# Mutating a nanobody against an anti-sigma factor antagonist

The target is an anti-sigma factor antagonist from Pseudomonadota.

Target sequence: MAMQINTSTAGDKAIIRLAGRFDFNDHRTFKMNYEPLLLLATVKTLEIDMEGIEYLDSSALGMMMLLRERSQAVGKTVVLSKPSSTVAQVLDIANFSKLFTITK

Starting nanobody, numbered sequentially: EVQLVESGGGLVQAGGSLRLSCAASGSFRFIALSRWYRQAPGKQRELVASIFSGGFTMYVDSVKGRFTISRDNAENTLYLQMNSLKPEDTAVYYCWDIEDLYRGVHYWGQGTQVTVSS

Backbone model:
């Protein structure tokens, strides 16, 4: 299933909900959805909700790293939420547990 | 049977440069996630640099600005360019690559010695 993405805000949190296949083809779509959120002064935390993610490749991991770097540059943090057990193993291989707060 | 083979190590004076190469056997490709590690005498093996399929790179703080990880798809080779070498960089350097992120199957090279004299 191709990547589906939507965003919402509540208070000081923005939520980026991902579903389906997150891979190298999704670079522009992912960037277009997160960039406006980086401009919101009221948003302190970007949550990437991964509940619907079925697959992500190494390019997707790199895109999430870039988001983390850009968010830090403007004083915002990135949290990852609800990875499946399979996706969580991929995140662990990438050492993301040392770089992100990952919640269930 | 994937075999990763490092080359380019050796003895170098402090301030010098070395370029490490890692070649893979057969049809293996450096595509997903590739890394260089190092292990100094009496220490645990540590991550030095990573490169992701999108080209994003990461480095341990002690090598930032001095080392560059890269990949040449045409030659199917992973590189580590090491500049401004210090005696503290003395270690056996290993390449690492993962065949499949979901199966967790990964391979280590045999290592190449880098010795930096003061």

All structures and effects on binding described here are computed predictions, not measurements.

## Step 1: F56->V

The binder's F56, in CDR2, rests against G62 in a target helix. Valine is predicted to make the binder stickier toward the target, and this variant becomes the parent, the design on which further mutations are made.

V56 still covers G62. Elsewhere, binder L33 gains contact with target A94, while binder S53 loses its hydrogen bond to the side chain of target S59. A compact side chain may let the surfaces settle together more comfortably.

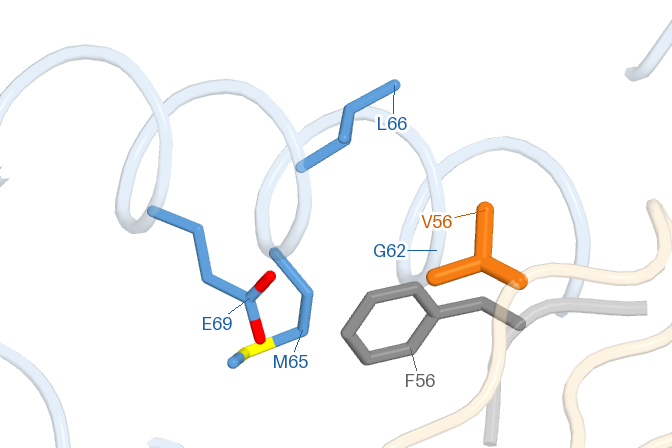
F56->V, with the old side chain gray, the new one orange, and target G62, M65, L66 and E69 blue. Each close-up shows one of several predicted models, with close polar atoms joined by dashes; the discussion ignores those that don't recur across predictions.

## Step 2: S53->V

S53, in CDR2, hydrogen-bonds through its backbone to target S58 and also bonds to the backbone of target S59. With valine, predicted binding worsens sharply, and the parent stays.

V53 presses against both serines without those bonds. A branched, nonpolar group probably obstructs the close approach they require.

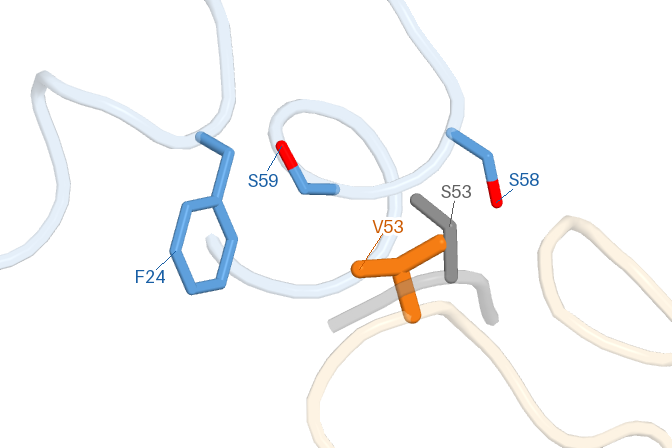
S53->V beside target F24, S58 and S59.

## Step 3: G54->T

G54, in CDR2, only grazes target S59. The threonine variant's predicted affinity sinks far below the parent's, so glycine is retained.

T54 lies against S59, and binder S53 regains its hydrogen bond to that residue. These added contacts do not explain the loss. The loop may need a backbone shape that glycine adopts easily and threonine resists.

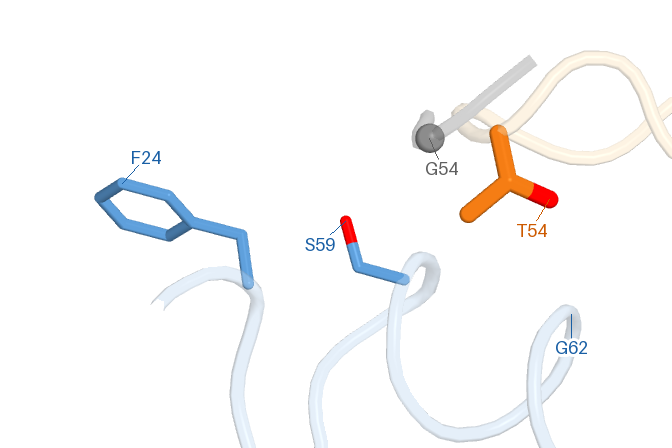
G54->T near target F24, S59 and G62.

## Step 4: M58->Y

In the parent, M58 of CDR2 touches the target's helical M65. The computed effect of tyrosine is favorable for binding, and the mutation is carried forward.

Y58 keeps that contact and also reaches target L99. Its broad, rigid ring probably spans these hydrophobic side chains more steadily than flexible methionine does.

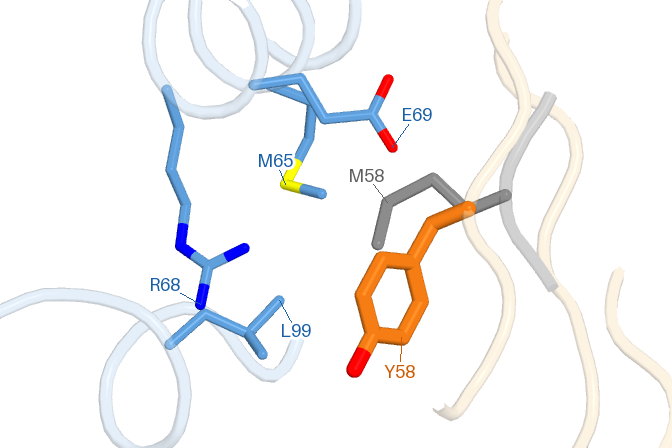
M58->Y with target M65, R68, E69 and L99.

## Step 5: F52->W/Y58->L

In CDR2, F52 nestles among target L61, G62, M65 and F96, while Y58 spans target M65 and L99. The predicted change in binding is a large decrease, and the pair is dropped.

W52 picks up target S58 but loses F96, and L58 no longer reaches L99. Either loss of hydrophobic contact could matter, and the two mutations cannot be judged separately.

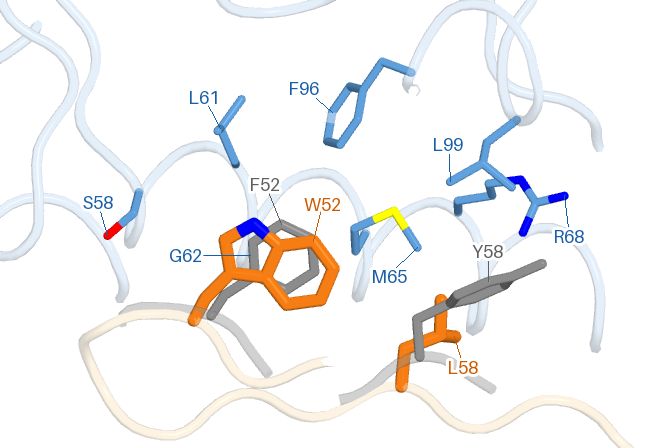
F52->W/Y58->L among target S58, L61, G62, M65, F96 and L99.

## Step 6: S53->V

In the present parent, binder S53 sits against target S58 and bonds to it through the backbone. After S53->V, modelled affinity is much lower, and serine stays.

This time valine preserves the backbone bond while touching target S58 and S59. Loss of that bond therefore cannot explain both valine results, and crowding at a tight polar spot seems likelier.

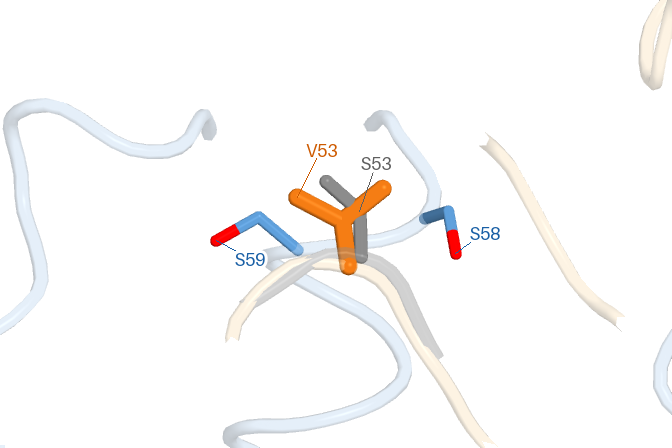
S53->V next to target S58 and S59.

## Step 7: A32->G

A32, in CDR1, makes a backbone hydrogen bond to target S58. Glycine is expected to leave the binder less sticky and is not adopted.

G32 loses the bond and only brushes S58. Although glycine offers the same backbone groups, its flexibility may let them drift out of position.

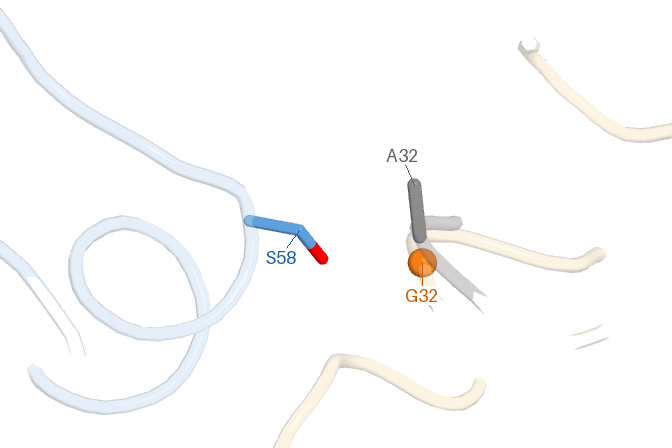
A32->G beside target S58.

## Step 8: E99->K

E99, in CDR3, has no lasting contact with the target. When lysine reverses its charge, predicted binding roughly holds, and the parent is kept.

K99 makes no stable contact either, which probably explains why the sign of the charge matters so little.

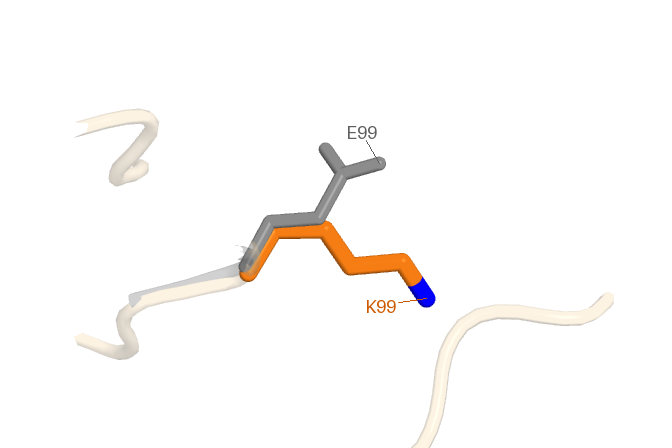
E99->K, with no target residue near enough to draw.

## Step 9: L101->M/G104->V

In CDR3, L101 fits against target S58, L61 and V90, while G104 skims target I93. The double variant's predicted affinity falls below the parent's, and neither mutation is kept.

M101 retains V90 but trades S58 and L61 for I93, and V104 remains at the fringe. Leucine's branched shape may suit this site better, though a cost from replacing glycine is also possible.

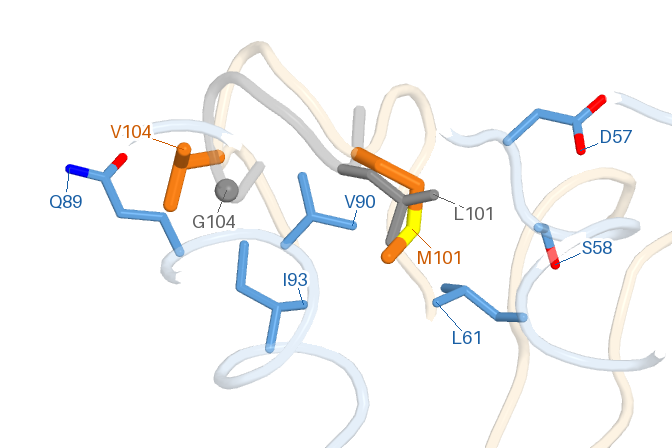
L101->M/G104->V with target S58, L61, V90 and I93.

## Step 10: H106->S

H106, late in CDR3, does not engage the target consistently. The computed effect of serine is about neutral for binding, so histidine remains.

S106 is similarly unengaged, suggesting that this position contributes little to recognition.

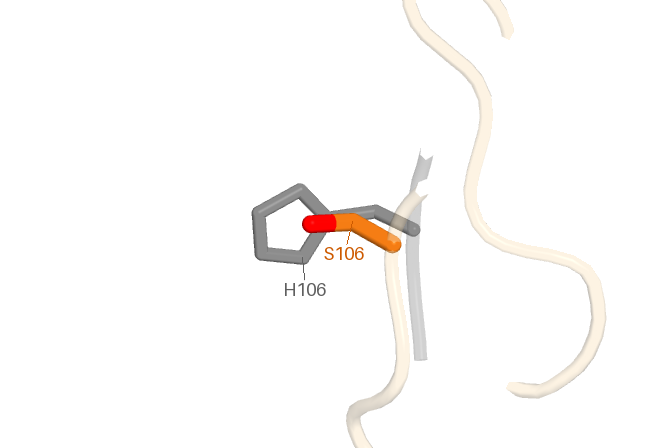
H106->S, with no target residue within drawing distance.

## Step 11: Y58->R

The binder's Y58 lies across target M65 and L99. Arginine brings a large decrease in predicted binding and is discarded.

R58 keeps M65 and forms a salt bridge with target E69, but it loses L99 and approaches the target's positively charged R68. Binder R35 also loses its hold on target A94, as does binder F52 on target F96. Repulsion and lost packing apparently outweigh the salt bridge.

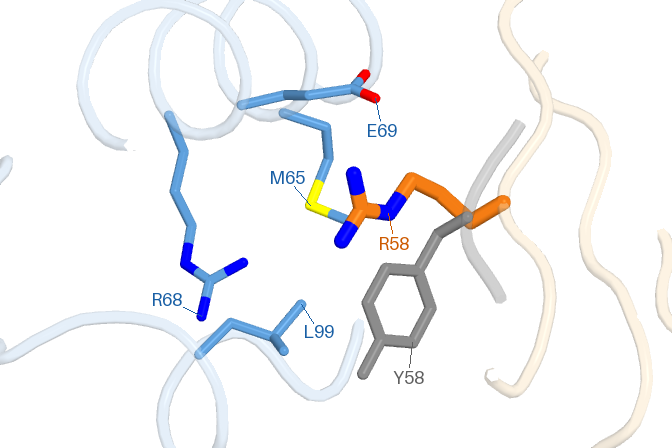
Y58->R among target M65, R68, E69 and L99.

## Step 12: L33->P/L101->R

L33, in CDR1, touches target A94, and L101, in CDR3, meets target S58, L61 and V90. After the double mutation, expected affinity is far lower, and the parent stands.

The variant cannot be placed reliably on the target, so its contacts are unknown. Proline could distort CDR1, arginine could force a charge into a largely nonpolar site, or both.

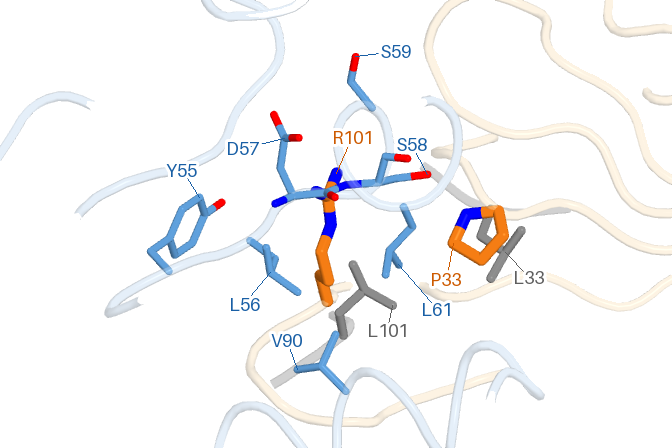
L33->P/L101->R laid onto the parent's pose, near target Y55, L56, D57, S58, S59, L61 and V90.

## Step 13: A32->G/Y58->M

Binder A32 bonds through its backbone to target S58, and binder Y58 covers target M65 and L99. Together, the mutations are predicted to make the binder less sticky, and they are set aside.

G32 loses its hydrogen bond, and M58 reaches only M65. Both plausibly contribute, since the single changes in steps 4 and 7 favor tyrosine and alanine.

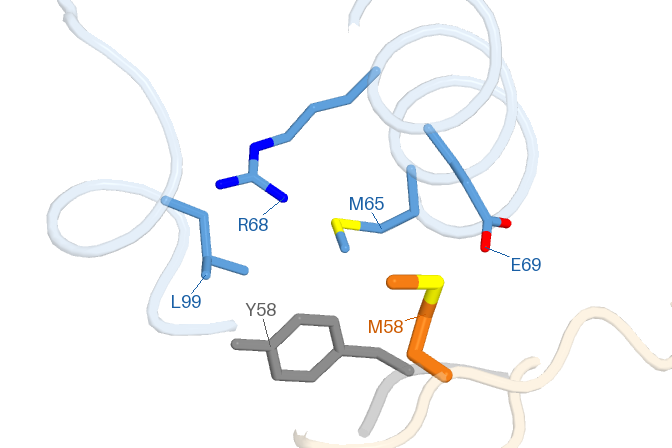
The Y58->M mutation of this pair, with target M65, R68, E69 and L99.

## Step 14: Y102->F

Y102, in CDR3, lies against target Y55, L56, T86 and V90 and hydrogen-bonds to the backbone of L56. When phenylalanine removes the hydroxyl, modelled binding worsens, so tyrosine stays.

The ring keeps its other neighbors but loses L56 entirely. The hydroxyl probably anchors it to the target loop, and new hydrogen bonds between binder S53 and target S59 do not appear to compensate.

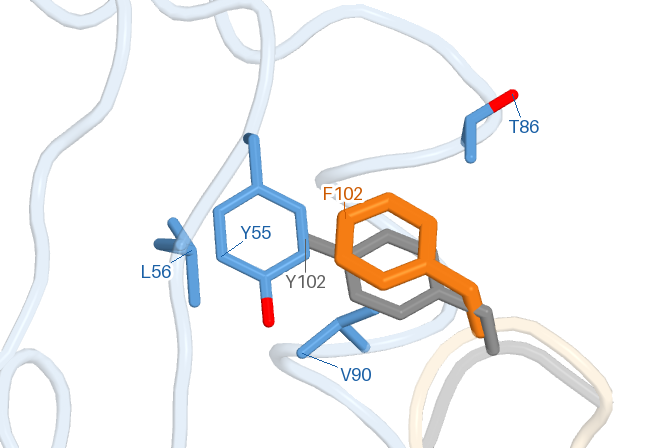
Y102->F with target Y55, L56, T86 and V90.

## Step 15: L101->W

Binder L101 occupies the site formed by target S58, L61 and V90. The tryptophan variant's computed affinity drops far below the parent's, and leucine is retained.

W101 keeps these partners and adds target D57, so contacts alone do not account for the result. The large ring may be too bulky to sit there without strain.

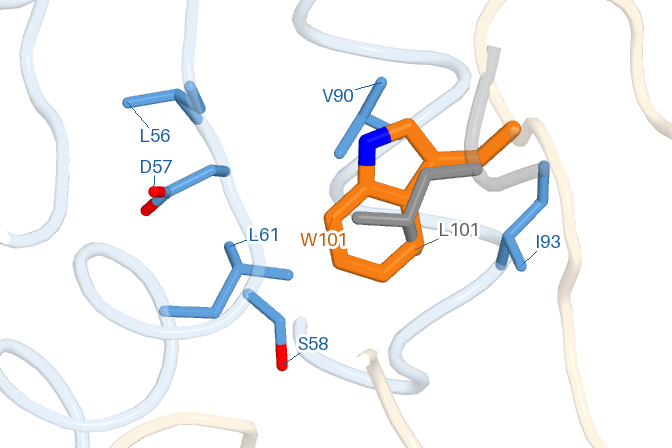
L101->W among target L56, D57, S58, L61, V90 and I93.

## Step 16: L33->V/I98->K

L33 of CDR1 and I98 of CDR3 touch the target's adjacent A94 and I93, respectively. The predicted effect of the pair is strongly unfavorable for binding, and both mutations are dropped.

No dependable bound arrangement emerges. Lysine's charge beside hydrophobic I93 is a plausible cause, but the shorter V33 may share responsibility.

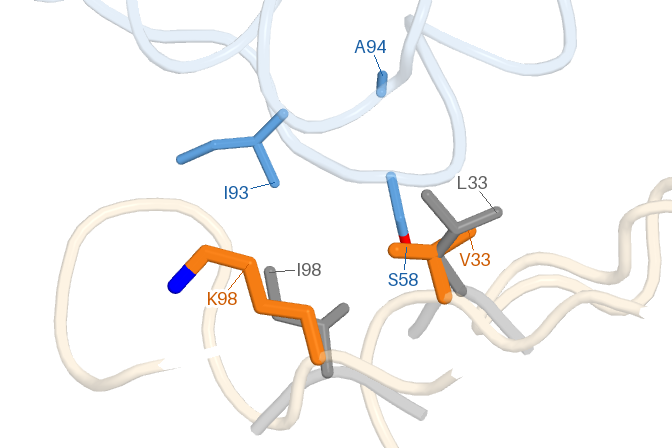
L33->V/I98->K with target S58, I93 and A94.

## Step 17: Y58->M/G104->A

Binder Y58 contacts target M65 and L99, while binder G104 lightly touches target I93. The modelled change in binding is a decrease, leaving the parent in place.

M58 gives up L99. A104 settles against I93, but binder R35 loses its hydrogen bond to that residue's backbone. Given step 4, methionine could explain the decline, leaving alanine's own effect unresolved.

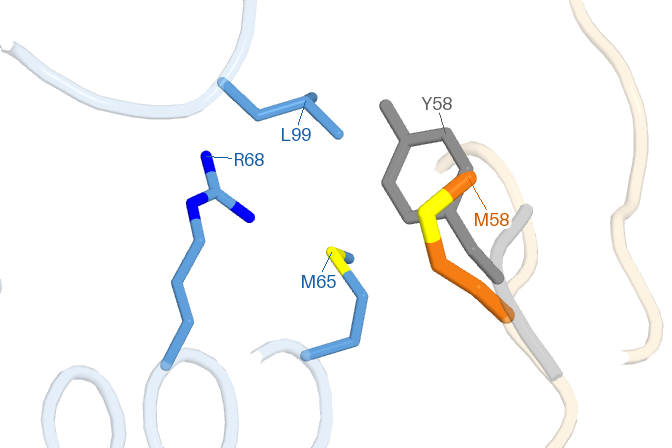
The Y58->M mutation of this pair, with target M65, R68 and L99.

## Step 18: F28->Y/S53->G

F28, in CDR1, has no persistent target contact, while S53, in CDR2, touches target S58 and bonds to it through the backbone. After both mutations, predicted affinity is higher, and the pair is kept.

Y28 remains unengaged, and G53 preserves the backbone bond. Relief of crowding would agree with the valine results at position 53, although neither mutation in this pair is tested alone.

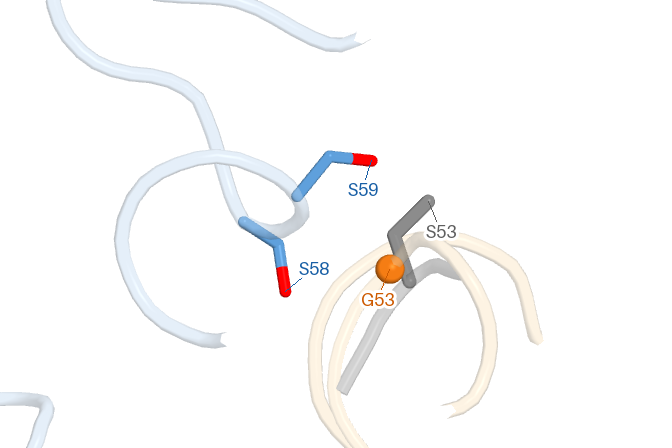
The S53->G mutation of this pair, beside target S58 and S59.

## The resulting design: F28->Y/S53->G/F56->V/M58->Y

The best design overall combines steps 1, 4 and 18. It is predicted to bind far better than the starting nanobody, with a confidently modelled interface.

Final sequence: EVQLVESGGGLVQAGGSLRLSCAASGSYRFIALSRWYRQAPGKQRELVASIFGGGVTYYVDSVKGRFTISRDNAENTLYLQMNSLKPEDTAVYYCWDIEDLYRGVHYWGQGTQVTVSS

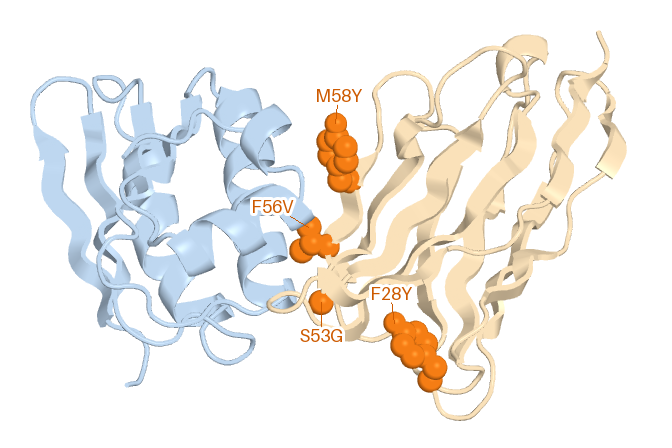
The final complex, with the target pale blue, the binder pale orange, and side chains that differ from the start as orange spheres.

## What this target wants from a binder

The predictions favor well-fitted hydrophobic side chains along the target's helices. In CDR2, these are F52 against target L61, G62, M65 and F96, a compact V56 over G62, and an aromatic Y58 spanning M65 and L99. In CDR3, they favor leucine at 101 against target S58, L61 and V90, and tyrosine at 102, whose hydroxyl can reach the backbone of target L56.

Around target S58 and S59, the favored design uses small residues that bond through their backbones: binder A32, G53 and G54. Binder R35, never itself mutated, bonds to the backbone of target I93 and A94.

The predictions disfavor branched side chains at binder positions 53 and 54, glycine at 32, arginine at 58, tryptophan at 101 and loss of the hydroxyl at 102. Paired mutations also caution, less certainly, against positive charge at 98 or 101, while the changes tried at 99 and 106 matter little. Added contacts or a new salt bridge do not ensure better predicted binding, and shape appears to count for more.